# Fitting a Nanobody to an Aeromonas Winged Helix Protein

An arginine sits in a short loop between two strands of our target, a winged helix-turn-helix domain-containing protein from Aeromonas. Its positive charge shares the site with hydrophobic side chains and acidic loops. What should a nanobody offer such a surface? Every structure and outcome here is a computed prediction, and none is measured at the bench.

Target sequence: MDPDHAPHLHAFGRFVLDSKQLTLTRSQDGNPTSVRVSAAEARLLHFFLTHAGCLHSKETLLAIGWDGRPVSASSLPVAIANLRRYLDTPEQEAVIRTLPRQGYLLMLSPAAMQAIPTTSPPP

Starting nanobody: QVQLVESGGGLVQAGGSLRLSCAASRSNFIIWIMGWYRQAPGKQRELVADILRGGTTRYADSVKGRFTIARDNAKNTAYLQMNSLKPEDTAVYYCNALILPGGVENLWGQGTQVTVSS

Here is the predicted structure of the unmutated complex.
């Protein structure tokens, strides 16, 4: 029995975020493809996944994505645009919404809301 | 190492049924997605059906209502019930699994021939 699992792997729907390798893999047509993501993009997506459906202010997301370091005004919008591009599939399992003047939230389809089991590995 | 063991293919007359099975040979990992893809001669491989660990399914339009995918997570096995088979379903069917942990791994079976005669 291997008690360790892969806490850096975050599966949602047909996507897997690897927060250690900084990749987002999507499985389509039996050909999983991976894109390289920035550290900020990975932090933001992981935060969205653990708080799906919740509205997050721009200030919160800036703190999460860049570890509180000052960044340009365009850093967050650019990161959001990139994540939207990576997540754009016909299933629309994960969609980032902008609420003007309020911030962003991640909407997950029911299929994408299923989490990796945490109680025990397969026998 | 992990292998996918496939069974259930063969020759069947149009209108008939077949049931494919795919089992993973080891159990110290999580199979996130299991499913089947098929490839007919001269065509690109296409999704037939897949099923997430939590039970959510996806089907190609060409098989909806005729094929049913299910999985038994305790046995690391998926099943594809294929009913009302048509000659255009003739193809090599490949089991596919997306495995966690140890990174993101994509496993393929060796394929099984399904032939539907008219």
């Amino acid at each position: 029995m291997d008690p360790d699992h892969a806490p850096h792997l975050h599966a949602f729907g047909r996507f897997v975020l690897d927060s250690k390798q900084l990749t987002l893999t999507r499985s389509q047509d039996g050909n999983p493809t991976s894109v390289r993501v920035s550290a900020a993009e990975a932090r933001l997506l992981h935060f969205f996944l653990t708080h799906a459906g919740c509205l997050h202010s721009k200030e919160t997301l800036l703190a999460i994505g860049w570890d509180g370091r000052p960044v340009s005004a365009s850093s967050l919008p650019v990161a959001i645009a990139n994540l939207r591009r990576y997540l754009d599939t016909p299933e629309q399992e994960a969609v980032i919404r902008t609420l003007p003047r309020q911030g962003y939230l991640l909407m997950l389809s029911p299929a994408a809301m299923q989490a990796i089991p945490t109680t025990s590995p397969p026998p | 190492q992990v292998q996918l063991v496939e069974s259930g293919g063969g020759l069947v007359q149009a209108g008939g049924s077949l049931r494919l099975s795919c089992a993973a040979s080891r159990s110290n990992f999580i199979i996130w997605i299991m499913g089947w893809y098929r490839q007919a001669p001269g065509k690109q491989r296409e999704l037939v059906a897949d099923i997430l660990r939590g039970g959510t399914t996806r089907y190609a339009d060409s098989v909806k209502g005729r094929f049913t995918i299910a999985r038994d997570n305790a046995k690391n096995t998926a099943y594809l019930q294929m009913n009302s088979l048509k000659p255009e379903d003739t193809a090599v069917y490949y089991c596919n699994a997306l495995i966690l942990p140890g990174g993101v791994e994509n496993l393929w079976g060796q394929g099984t021939q399904v032939t539907v005669s008219s």

Numbering runs sequentially along each chain, without an antibody scheme. Initially, the binder's Ile33 (CDR1) and Asp50, Leu52 and Arg58 (CDR2) surround that arginine, target Arg14. Binder Trp32 touches target Ala11 and Ala115, while Leu100 in CDR3 lies against target Leu9, Val16 and Ile116. Each design is built from, and compared with, the current lead.

## D50Q + R53M + L98F

What happens when D50Q + R53M + L98F removes two CDR2 charges and enlarges a CDR3 side chain?

Prediction: The design comes out far behind the starting nanobody. Asp50 originally forms a salt bridge with target Arg14, Arg53 rests on target Pro117, and Leu98 grazes target Val16. Losing the charge pair may hurt, but the variant cannot be placed reliably, so its contacts are unknown.

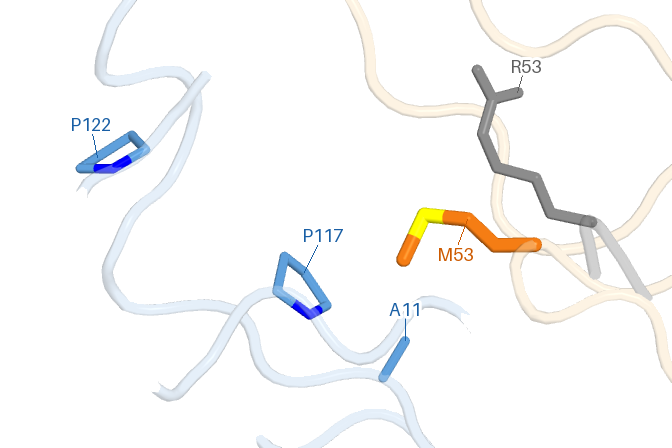
R53M near target Ala11, Pro117 and Pro122, with the old side chain gray, the new one orange and target residues blue. Each close-up shows one of several predicted models, with close polar atoms joined by dashes; the description keeps to bonds found in a majority of the models.

## R53Y + G102R

How does R53Y + G102R fare, with a ring in CDR2 and a charge in CDR3?

Prediction: It is expected to enhance affinity and becomes the current lead. Tyr53 keeps its predecessor's contact with target Pro117 and adds Ile116, plausibly because a flat ring suits these nonpolar residues. Arg102 brushes target Pro3 and Leu9, where glycine has no lasting contact. Binder Trp32 also gains target Arg14, Phe15 and Val16. Neither swap can claim sole credit.

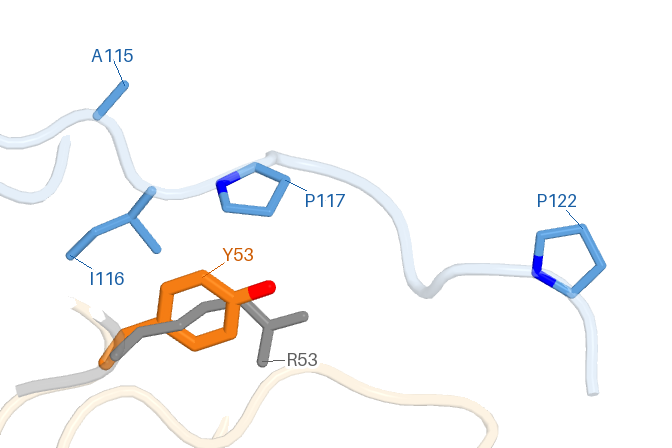
R53Y beside target Ala115, Ile116, Pro117 and Pro122.

## I33F + D50S

What does I33F + D50S do around the target's arginine?

Prediction: A large reduction in affinity is expected. In the lead, Ile33 presses against target Arg14 and Asp50 pairs with its charge. Phenylalanine might crowd this spot, and serine offers no charge, but there is no dependable pose to check either idea.

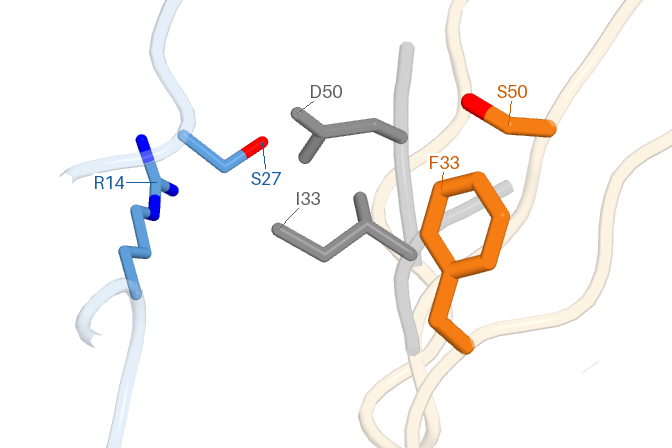
I33F + D50S with target Arg14 and Ser27.

## Y53I + R58G + N106E

Where would you place Y53I + R58G + N106E, spanning CDR2 and CDR3?

Prediction: It lands far behind, with its position on the target unresolved. The swaps replace Tyr53 on target Ile116 and Pro117, Arg58 with its salt bridge to target Glu91, and Asn106 with its hydrogen bond to target Gly30. Any of these could matter.

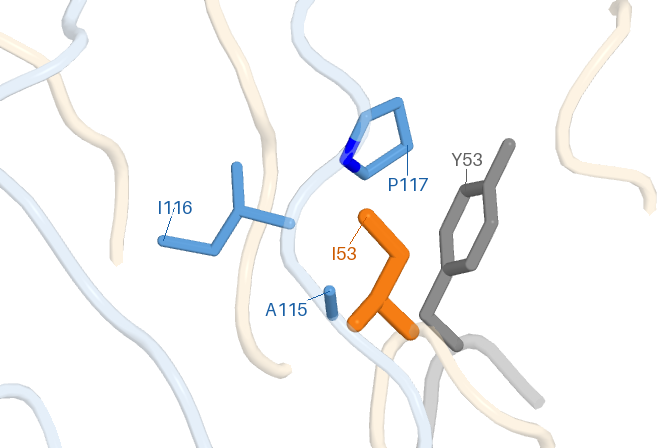
Y53I beside target Ala115, Ile116 and Pro117.

## I30R + R58E + L98I

What follows when I30R + R58E + L98I adds one charge and reverses another?

Prediction: This design comes out ahead and takes the lead. In CDR1, Ile30 only skims the surface, whereas Arg30 forms a salt bridge with target Asp4, lies along Ile116 to Thr119, and hydrogen-bonds to the Ala6 and Pro117 backbones.

Glu58 gives up the pairing with target Glu91 but turns a like-charge encounter with Arg14 into a salt bridge. These gains may outweigh the looser contact of Ile98 with target Pro32 and the loss of Ile33's contact with target Arg14.

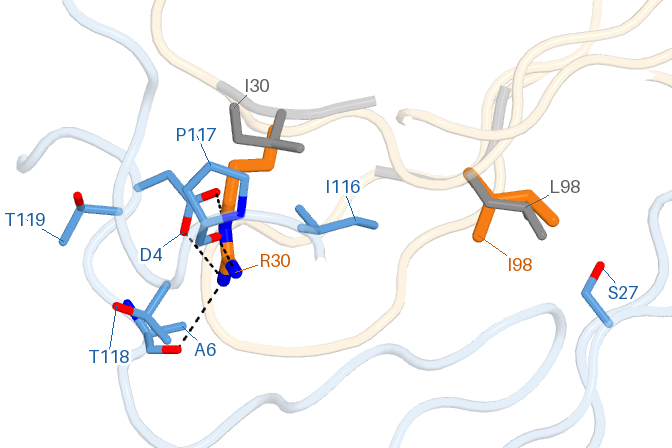
I30R + L98I with target Asp4, Ala6, Ser27 and Ile116 to Thr119.

## R26Y + N96R

How much does R26Y + N96R matter at two lightly engaged positions?

Prediction: Affinity is expected to fall sharply. Tyr26 loses a faint contact with target Met1. Arg96 hydrogen-bonds to target Gly30, which asparagine only brushes, and reaches Pro32. However, binder Arg30 loses its bonds to target Asp4 and Pro117, and binder Glu58 nears the negative target Asp29. The local gain seems to carry costs elsewhere.

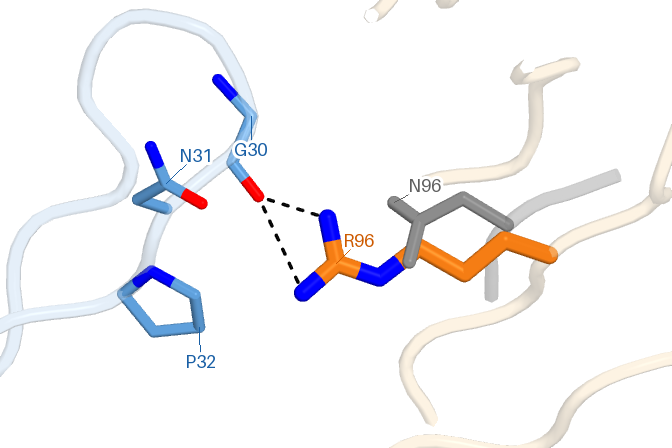
N96R beside target Gly30, Asn31 and Pro32.

## N28Y + R30G + I98E

What do you expect from N28Y + R30G + I98E?

Prediction: It trails far behind. In the lead, Asn28 and Arg30 both engage target Asp4, while Ile98 sits lightly by target Ser27 and Pro32. Glycine may loosen CDR1, and glutamate may be poorly accommodated, but without a trustworthy pose the cause stays open.

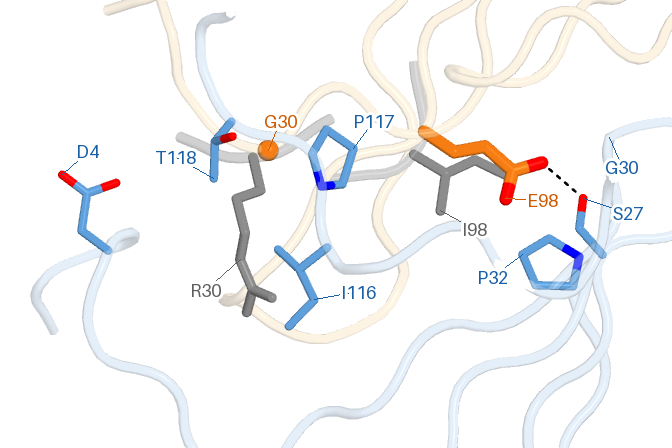
R30G + I98E with target Asp4, Ser27, Pro32, Ile116 and Pro117.

## L52N + T56Q

How does the site receive two CDR2 amides, L52N + T56Q?

Prediction: They are expected to reduce affinity greatly. Leu52 covers target Gly13 and Arg14, whereas Asn52 hardly reaches Gly13. Gln56 stays on target Ala111 but lacks threonine's hydrogen bond to Gln114. Binder Arg30 also sheds contacts, suggesting that the disturbance spreads.

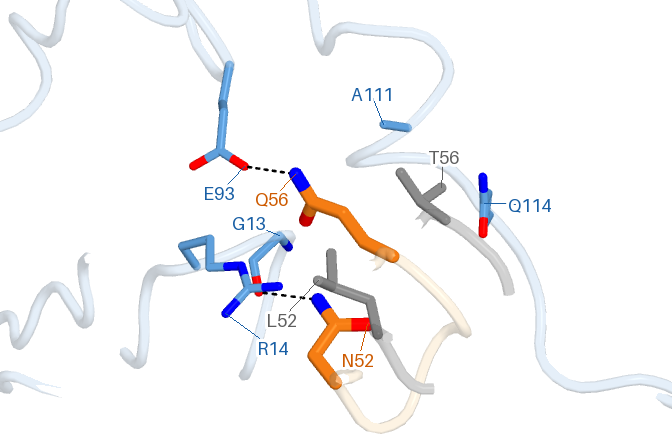
L52N + T56Q with target Gly13, Arg14, Ala111 and Gln114.

## R26N + L52F + G54Q

And if position 52 stays hydrophobic, as in R26N + L52F + G54Q?

Prediction: The design comes out far behind, and no convincing complex emerges. The lead's Arg26 and Gly54 merely graze target Met1 and Gln114, respectively. A ring may not fit where Leu52 meets target Gly13 and Arg14, or CDR2 may need glycine's flexibility.

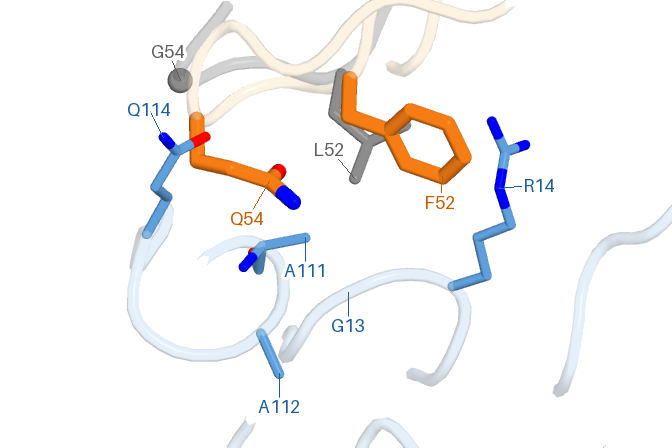
L52F + G54Q, laid onto the earlier design's pose, with target Gly13, Arg14, Ala111 and Gln114.

## L52Y + Y53V + G103R

What if L52Y + Y53V + G103R moves the CDR2 tyrosine over by one position?

Prediction: Expected affinity drops steeply. The swaps alter the side chains meeting target Gly13, Arg14, Ile116 and Pro117, and replace a CDR3 glycine near target Leu9. Poor shape matching is plausible, though the new contacts cannot be established.

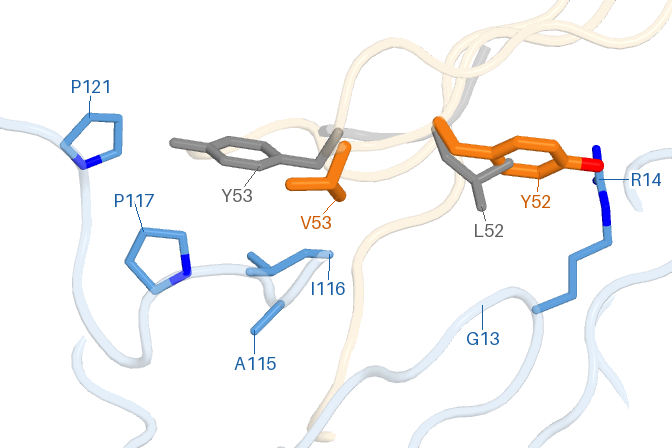
L52Y + Y53V, laid onto the earlier design's pose, with target Gly13, Arg14, Ile116 and Pro117.

## N28T + E58K

How does N28T + E58K compare, with position 58 positive again?

Prediction: It comes out behind. Thr28 loses asparagine's backbone hydrogen bonds to target Asp4 and Ser120. Lys58 forms salt bridges with target Asp29 and Glu91, but lies against Arg14 without complementing its charge. Pairing with target Arg14 may be worth more, although the second swap clouds the comparison.

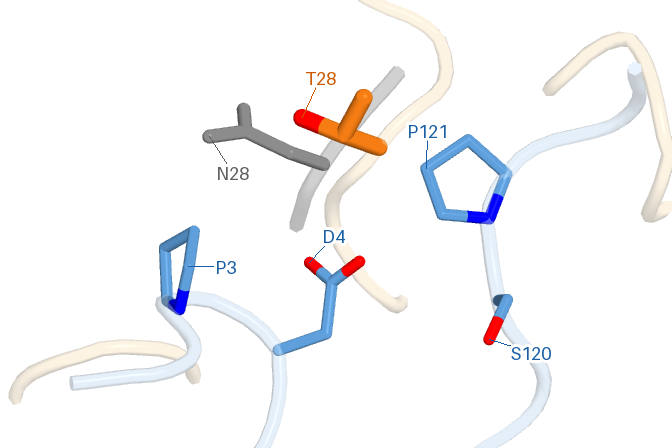
N28T with target Pro3, Asp4, Ser120 and Pro121.

## R30V + P101Y

What comes of shrinking a CDR1 side chain and enlarging one in CDR3, with R30V + P101Y?

Prediction: Affinity is expected to improve, and this becomes the current lead. Val30 keeps none of arginine's contacts. Tyr101 settles against target Asp4, which proline scarcely touches, and binder Arg102 gains a backbone hydrogen bond to target His8. CDR3 may sit better, but the contacts do not fully explain the result.

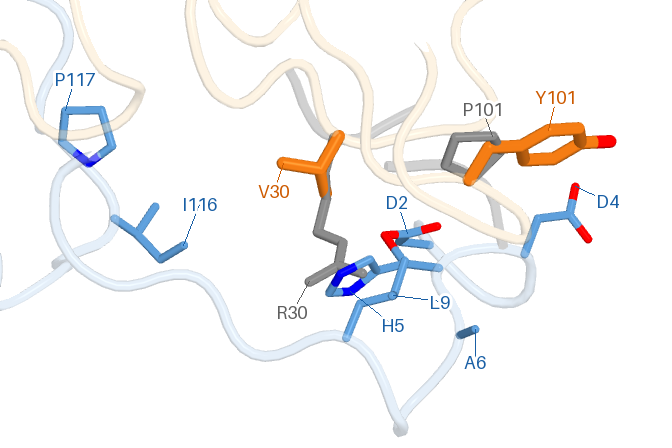
R30V + P101Y with target Asp4, His5, Ala6, Ile116 and Pro117.

## N96D + V104T

Which way does a more polar CDR3, N96D + V104T, move things?

Prediction: The design falls behind. Asp96, like asparagine, only skims target Gly30. Thr104 largely loses valine's contact with target Val16, perhaps because a hydroxyl suits that nonpolar spot poorly. Binder Trp108 also leaves target Gly30, and binder Glu58 approaches target Asp29.

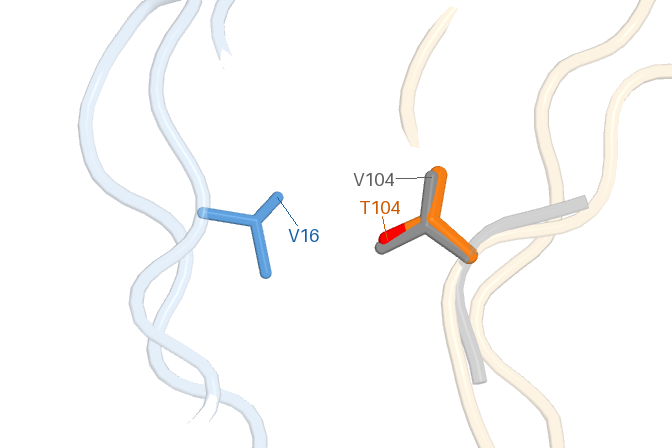
V104T beside target Val16.

## N28T + V30R + N106R

What is your guess for N28T + V30R + N106R, which adds two arginines?

Prediction: It comes out ahead and becomes the current lead, in a shifted pose. Thr28 retains a hydrogen bond to target Asp4 and adds a backbone bond to Thr119. Unlike valine, Arg30 bonds to the target's Ala6 and Leu9 backbones and touches Ile116 and Thr118. Arg106 keeps the bond to target Gly30 but leaves Pro32.

Binder Asp50 loses its salt bridge with target Arg14, so that pairing appears dispensable here. N28T also appears in an earlier losing design, a reminder to judge swaps in context.

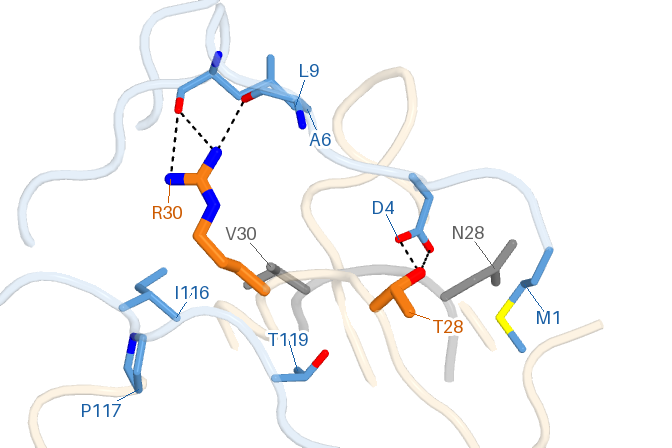
N28T + V30R with target Asp4, Ala6, Leu9, Ile116 and Thr119.

## Y101A + V104L

What results when Y101A + V104L redistributes bulk within CDR3?

Prediction: The pair is expected to reduce affinity. Leu104 keeps target Val16 and adds Thr25, but Ala101 only brushes target Asp4, and binder Arg102 loses its bond to target His8. Removing the ring may cost more than leucine returns.

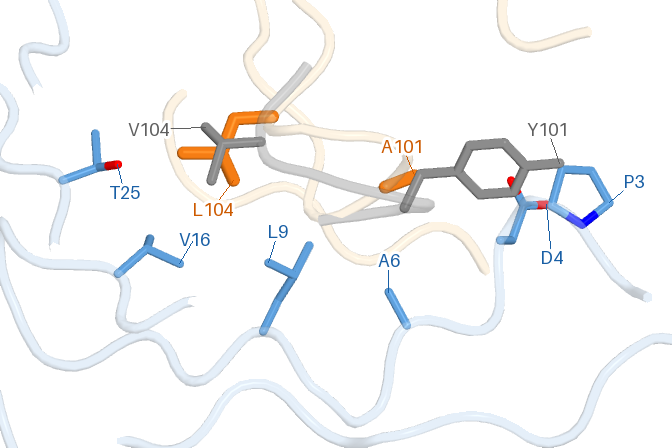
Y101A + V104L with target Asp4, Leu9, Val16 and Thr25.

## G54T + T56D + Y101A

How does that alanine fare alongside CDR2 swaps, in G54T + T56D + Y101A?

Prediction: This design comes out far behind, with no reliable placement. The lead's Gly54 and Thr56 lightly touch target Gln114 and Arg14, respectively. Threonine may strain the loop while alanine removes the ring from target Asp4, but neither explanation is isolated.

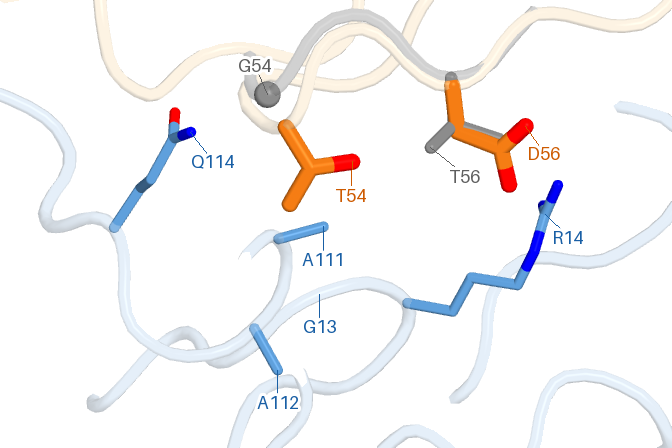
G54T + T56D, laid onto the earlier design's pose, with target Gly13, Arg14, Ala111 and Gln114.

## What does this target want?

The best design carries N28T + I30R + R53Y + R58E + L98I + P101Y + G102R + N106R. It comes out far ahead of the start in the prediction, with a confidently modelled interface.

Final sequence: QVQLVESGGGLVQAGGSLRLSCAASRSTFRIWIMGWYRQAPGKQRELVADILYGGTTEYADSVKGRFTIARDNAKNTAYLQMNSLKPEDTAVYYCNAIILYRGVERLWGQGTQVTVSS

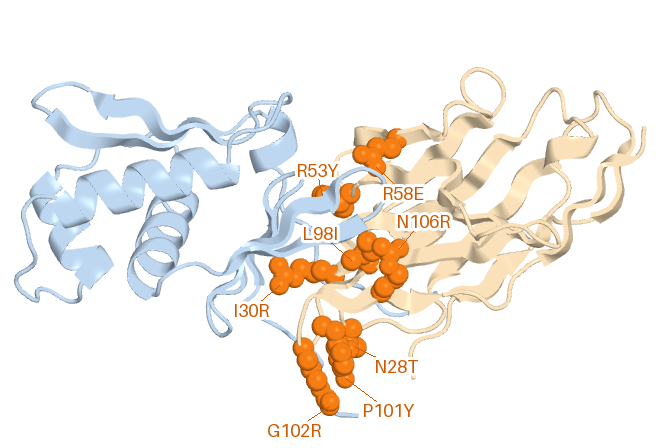
The final complex, with the target pale blue, the binder pale orange and side chains that differ from the start as orange spheres.

Because swaps always come in groups, each positional preference is an inference. Around target Arg14, the predictions favor an acidic residue at binder position 58, leucine at 52 and the unchanged Trp32, which spreads across the neighboring strands. They favor aromatic rings at binder 53, against target Gln114 to Ile116, and at binder 101, against target Asp4. Target Val16 is met by the binder's nonpolar Leu100 and Val104.

Hydrogen bonds from binder Thr28, Arg30 and Arg106 complete the modelled interface, although a design with valine at 30 also advances. The predictions disfavor combinations that put rings or an amide at 52, replace the glycine at 54, make 104 polar, or strip the ring from 53 or 101. They also favor keeping binder Asp50, even though its salt bridge is absent from the final pose.